# A helical minibinder and its DUF192 target

Our starting design is a 93-residue minibinder that rests two helices against a DUF192 domain-containing protein from a Bryobacterales bacterium. Helix 3 lies across a surface made mostly of loops, while helix 2 meets a target helix.

The target, possibly one domain of the full protein: MRRLALWVAVLTLGLAACGGPGTAMKPEEYYTIPLRFPNGKTIRVEQLSDPRDIQRGMMFREEMREDRGMLFYHGKPGYYSYWMYQVRIPLDIIWLDSRKRIVQVVHGAPPCSGPQEKCPVYGGGYEAQYVLEVRAGTARANGLRPGVQLEF

The starting design: GIPRADFPAKARIGLERVRESRALLRDLARAPLPESIVEVLEFYREQNDYYEATLRKSPDAIETAEFARSYHLALSTHSQLEIIHDKYRDRIR

Structure prediction before any mutation:
């Protein structure tokens, strides 16, 4: 039986070898799209849609710049729950419906080193199609709350 | 959280999603898929068995946080399996 523990072990070794996110743009940073808040602020988001990439998410990342985020695109409306397993920084997690309107915000979800079954799960109570992860505090600083429309 | 009084109704919904997820997984097992997708499906299959076990517990025998986790993950797993099934259904033998 394959376990997700294999993924954790591989990613942990990769983190030890990394030169740090802030020293050079990684390839995934070159493939970002703009996302605009109603207050006019624009951030750059990495868009993930492949099931493997979505499952990995922000795992093992040591930082996220204030002007960056990760946007998970699920292909169709549904119920999508997220966790902070092996995510090393706190995040705001924002669920969006198919019209890119916020339906739920979790502020400052804390890191969770594991084990997987002990990590809290967030979201999934509302139908969504996109999930946005940003540095904790971003949602409050920019008035991001249920009903707000994002552009991207 | 989910109030304990709601556990029976939520368990019925969650268990229906578990059954539907199993059907999607059976269909996908008949398809030649990329190894990375096979790994994701195996993860979902294992977790789906765990969700069923927890959702079948008596409301008094399970902590509210554990029930809510399994309920929400059962729904999320089903949603993600529908996407994978839609993407690869032309490969199902």

Everything we say here about structure and binding comes from computed predictions, with nothing measured.

On binder helix 2, I37 and V40 sit against target P51, and E39 pairs with target R52. On helix 3, R69, S76 and S79 hydrogen-bond to the target's backbone, while E82 and D86 form salt bridges with target K76.

Each candidate is built from, and compared with, the best design so far, which we call the template. Replacements are always in the binder.

## Around target K76 and the edges of the site

We begin with E42M and E82L. E42 grazes target R2, and E82 has its salt bridge to target K76. The modelled interaction is essentially unchanged. M42 finds no lasting partner and L82 only brushes K76, so that bridge seems dispensable. We keep the starting template.

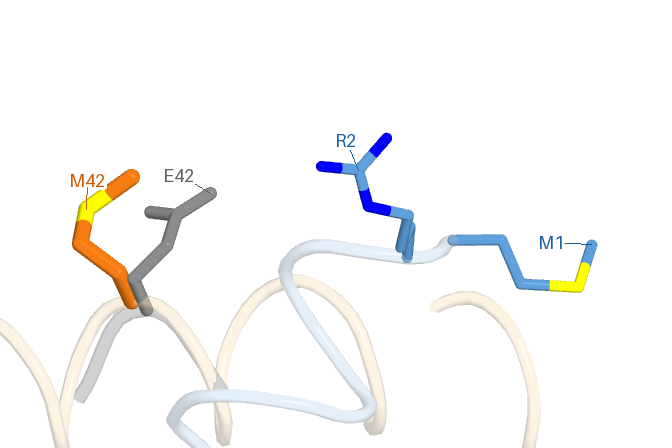
E42M near target M1 and R2, with the old side chain gray, the new one orange and target residues blue. Only one of the repeated predictions is pictured each time, with dashes for its possible hydrogen bonds; only those that persist from model to model count as bonds in the text.

Next come V38A, at a position without steady target contact, and L75K, where leucine rests on target Y79. Predicted stability stays level. K75 still lies against the ring, probably using its carbon chain much as leucine does.

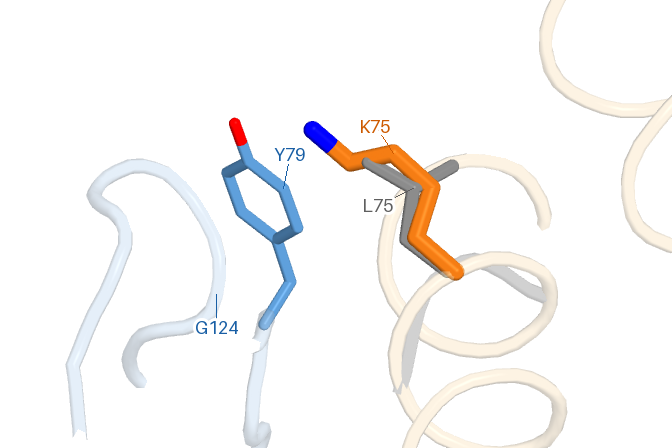
L75K beside target Y79 and G124.

F43S replaces a phenylalanine that just reaches target L4 and Q55. This is predicted to destabilize the complex, and the binder cannot be placed reliably. Such light contacts hardly explain the loss; perhaps the ring supports the binder's own fold.

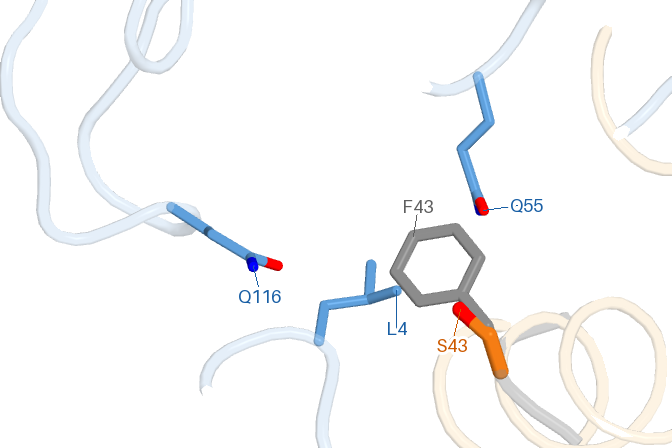
F43S overlaid on the template's pose, with target L4, Q55 and Q116.

Now we combine I83A and K87R. I83 nestles against target H74, K76 and Y80, while K87 has no regular partner. The modelled interaction gets much stronger, and this becomes our template. A83 keeps contact with K76, and R87 skims target S49, D50 and P51, although binder H72 loses a backbone hydrogen bond and E82 its salt bridge. A smaller residue at 83 may let the helix settle better, but we cannot separate the two replacements.

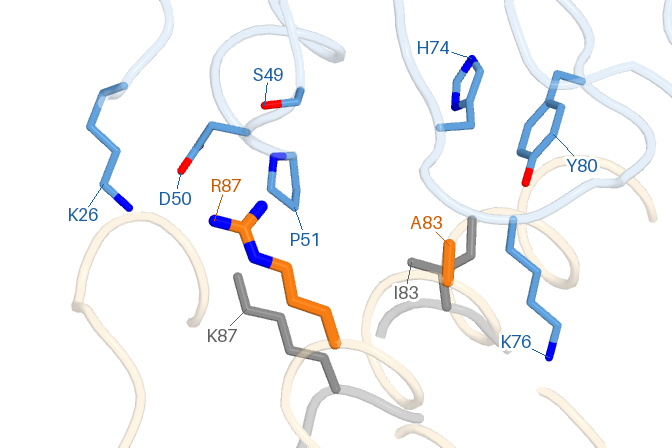
I83A and K87R with target S49, D50, P51, H74, K76 and Y80.

## Facing target Y80 and S81

Take G14A, away from the interface in helix 1, with Q80I, where glutamine leans on target Y80. The predicted complex is about as stable as before. I80 also leans on that tyrosine, suggesting the contact does not need an amide.

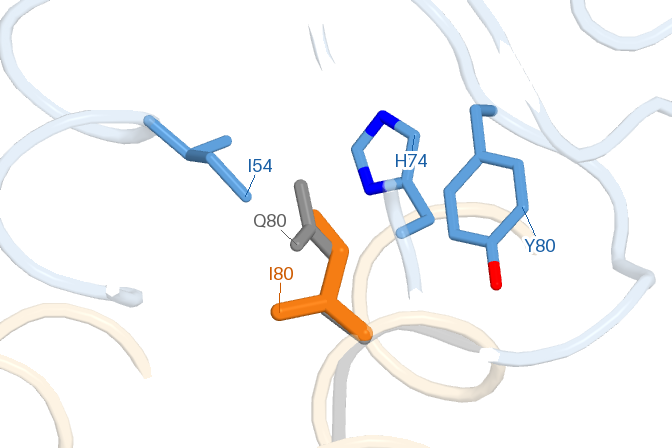
Q80I among target I54, H74 and Y80.

E39S and S76E alter both contacting helices. E39 pairs with target R52, while S76 fits against target Y80 and S81 and hydrogen-bonds to the S81 backbone. The modelled interaction gets much weaker, and no trustworthy pose emerges. Losing the charge pair, crowding the serine's site, or both could be responsible.

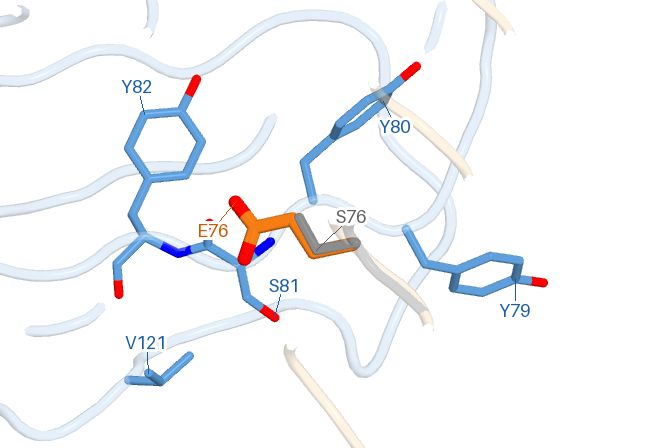
S76E overlaid on the template's pose, with target Y79, Y80, S81 and Y82.

What about S76R alone, replacing that same hydrogen-bonding serine? It is predicted to destabilize the complex severely, again leaving the pose uncertain. Long side chains of opposite charge have now both accompanied large losses, so the likely problem is size: serine can approach the backbone where they have no room.

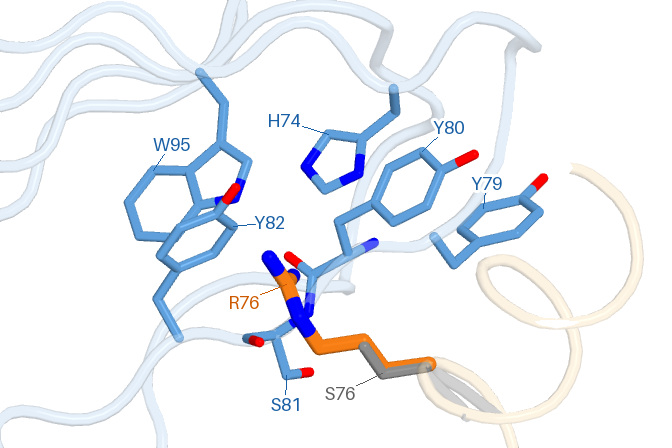
S76R overlaid on the template's pose, with target H74, Y80, S81 and W95.

## Helix 2 and the patch around target P51

Consider F43N with I84K. In this template F43 lightly touches target Q55 and Q116, and I84 covers target P51. We get a far weaker modelled interaction, in a different pose. N43 meets target P34 and hydrogen-bonds to R44; K84 bonds to the backbone of target F152 but sits near the like-charged K100. Removing two hydrophobic side chains plausibly undermines the original arrangement.

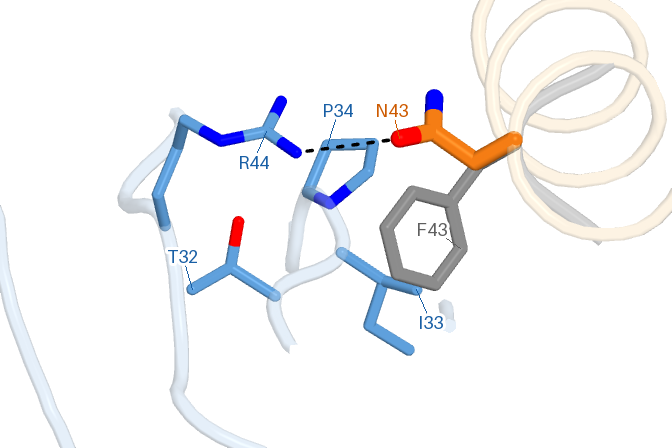
F43N near target P34 and R44, with the template overlaid on the candidate's pose.

Q47N shortens a side chain that grazes target Q116. The prediction hardly moves. N47 has no steady contact, so that touch probably contributes little.

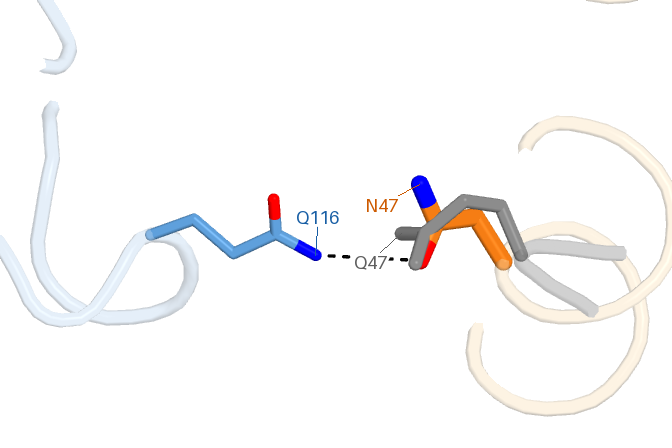
Q47N near target Q116.

With I37T, we replace an isoleucine lying against target P51. This is predicted to stabilize the complex, and we carry it forward. T37 only skims target D50 and P51. A smaller, more polar residue may suit the neighborhood of an aspartate, though the contacts offer no clear explanation.

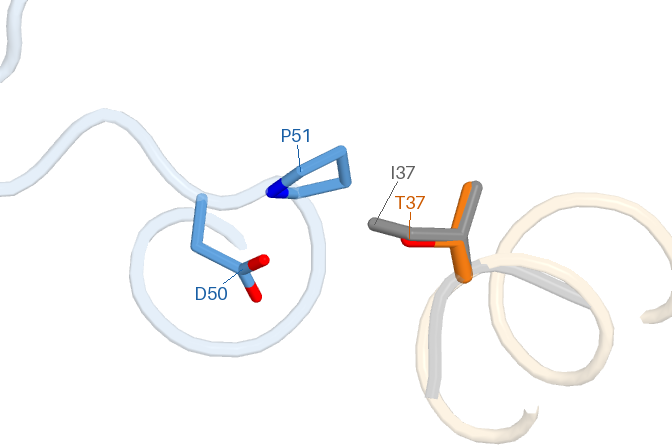
I37T near target D50 and P51, with the earlier binder overlaid on the candidate's pose.

E42D trims a glutamate that now has no consistent target partner. The modelled interaction holds steady. D42 keeps the charge and also stays clear, so presumably the target sees little difference.

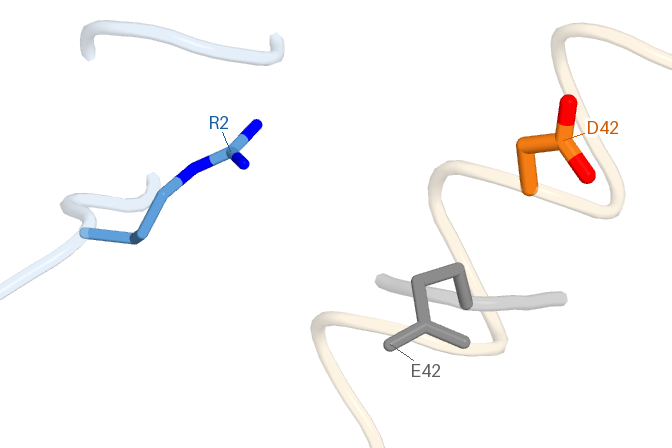
E42D with target R2.

## The target's loops and the neighboring helix

Back on helix 3, A83Q replaces an alanine in faint contact with target H74, K76 and Y80. The modelled interaction becomes much weaker. Q83 hydrogen-bonds to H74 and binder D86 gains a salt bridge to K76, but the pose shifts and binder S79 stops packing against target Y79. This suggests that position 83 needs to be small, and that new bonds cannot repay a displaced helix.

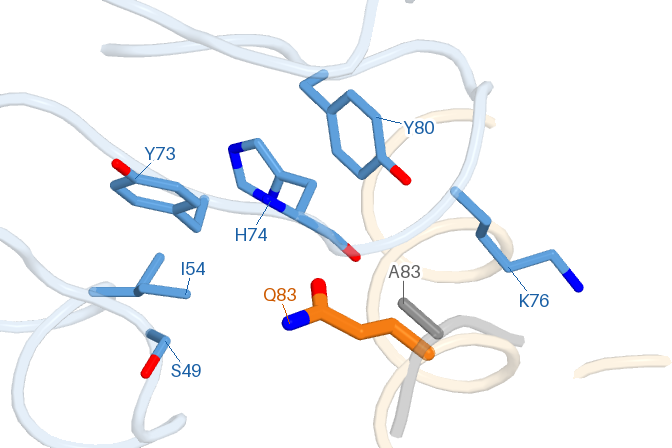
A83Q among target H74, K76 and Y80.

The next candidate carries A61D, I62V and H72Y. A61 and I62 are loop residues without steady target contacts, and H72 brushes target S81. Together the replacements are predicted to destabilize the complex greatly. Y72 rests on target G124, while the loop still makes no lasting contact. The contacts do not explain the loss; an effect on the binder's loop conformation is possible.

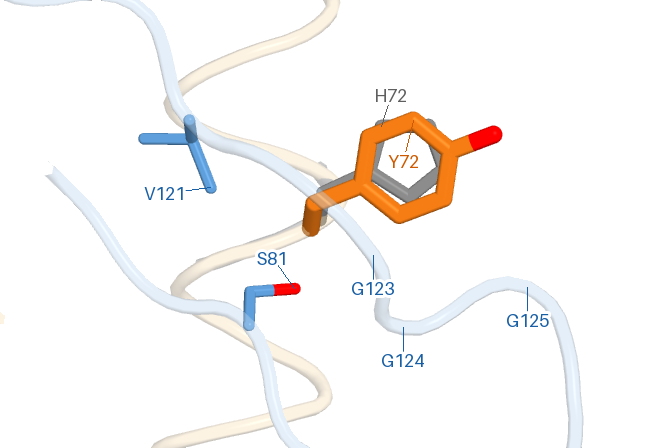
H72Y near target S81, V121 and G124.

Then we have E39K and V40I. E39 touches target W7 and pairs with R52, and V40 sits against target P51 and R52. The modelled interaction weakens sharply. In a shifted pose, K39 has no partner, I40 meets target P51 and Q55, and binder S79 loses its packing with target Y79. Lysine may be repelled by R52, though the bulkier isoleucine could also contribute.

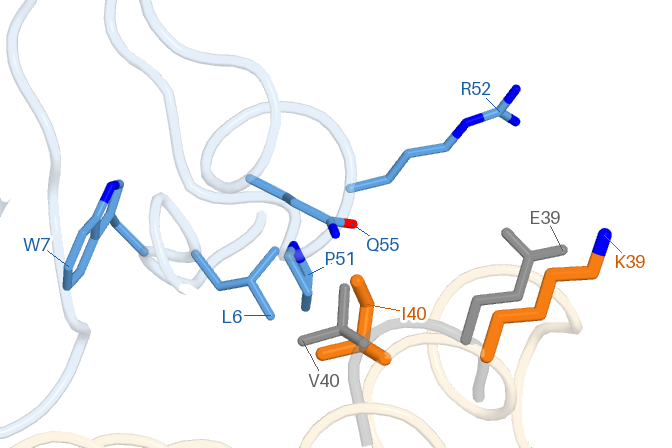
E39K and V40I with target W7, P51, R52 and Q55.

S79G removes a side chain tucked against target G78, Y79 and Y80, at a residue that hydrogen-bonds to the Y79 backbone. A large destabilization is predicted. G79 retains only a faint touch on Y80, and binder E39 loses its salt bridge. The serine probably anchors this stretch, and flexible glycine may also loosen the helix.

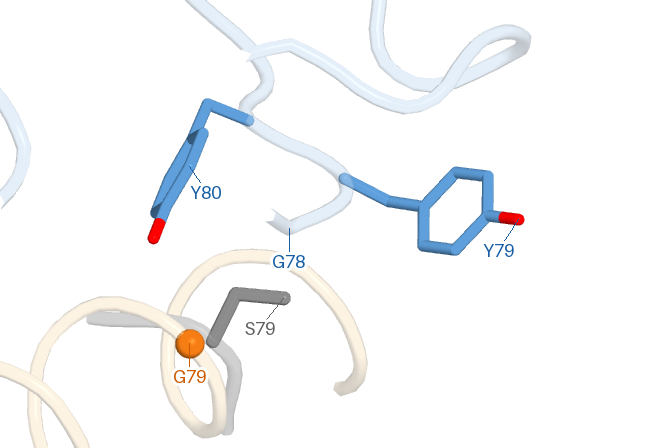
S79G facing target G78, Y79 and Y80.

Now take E42Q, H72Y and L75V. E42 has no steady partner, while H72 and L75 graze target S81 and Y79, respectively. The modelled interaction gets stronger, and all three enter the template. Q42 remains free, V75 packs against Y79, and Y72 lies on target G124, where the absence of a side chain may welcome a flat ring. Since H72Y also appears in a much weaker candidate, its companions evidently matter, and no single replacement earns the credit.

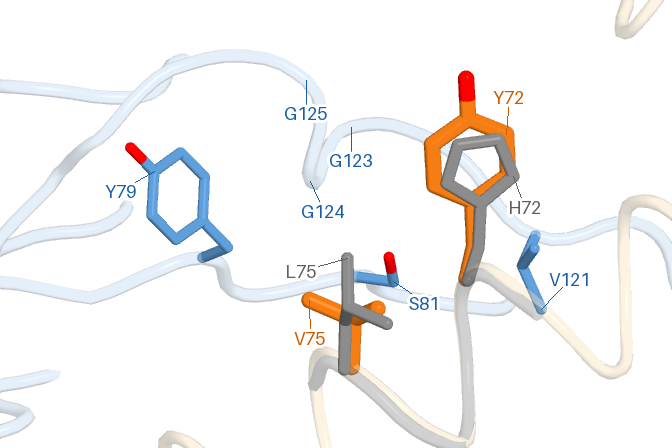
H72Y and L75V with target Y79, S81 and G124.

Y72L and S79H replace the ring on target G124 and the serine against target G78, Y79 and Y80. This pair is predicted to destabilize the complex substantially. L72 turns to target V121, and H79 keeps the serine's contacts, including the hydrogen bond. Binder D86 gains a bridge to target K76, but V75 loses its hold on target Y79. Histidine's bulk may disturb the fit, or the tyrosine may be missed.

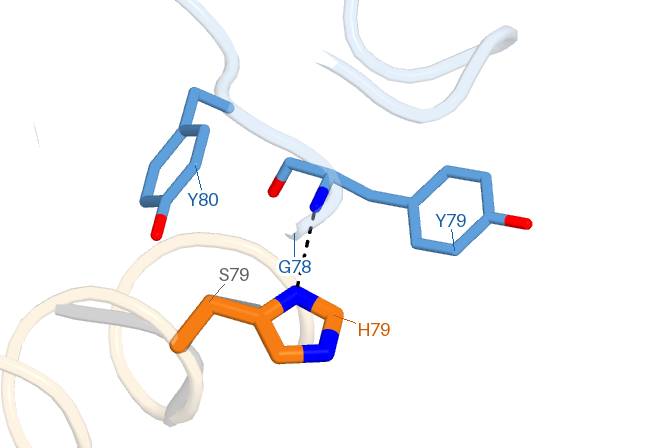
S79H near target G78, Y79 and Y80, with the template overlaid on the candidate's pose.

## The whole interface

Our best design carries I37T, E42Q, H72Y, L75V, I83A and K87R. Its modelled interaction is much stronger than the starting design's, and its interface is confidently predicted.

Its sequence: GIPRADFPAKARIGLERVRESRALLRDLARAPLPESTVEVLQFYREQNDYYEATLRKSPDAIETAEFARSYYLAVSTHSQLEAIHDRYRDRIR

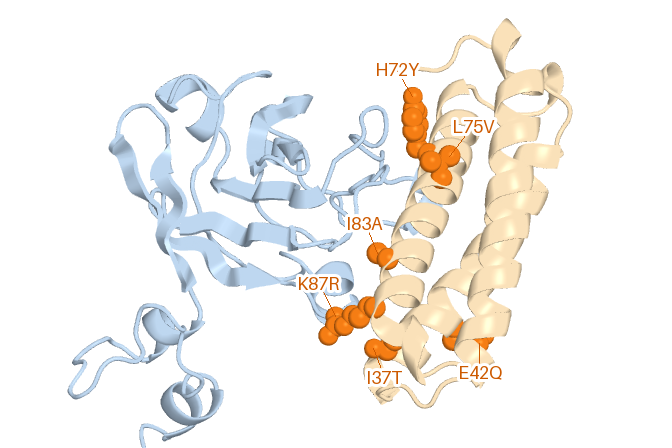
The final complex, with the target pale blue, the binder pale orange and side chains that differ from the start as orange spheres.

So what does this target want? The predictions favor a helix lying close to its loops, with serines at binder positions 76 and 79 bonding to the backbone of target S81 and Y79, and a small residue at 83. Around these, binder Y72, L73, V75 and Q80 supply packing surfaces for target G124, V121, Y79 and Y80, respectively. Binder R69, never varied, and R87 reach the target backbone at either end. Hydrophobic V40 and I84 cover target P51, with threonine preferred to isoleucine at nearby binder position 37.

The predictions argue against long side chains at binder position 76, glycine at 79, glutamine at 83 and loss of the ring at 43. Less certainly, because they come with other replacements, they disfavor lysine at 39 or 84 and histidine at 79. Overall, they favor a close fit against the loops over extra salt bridges to target K76.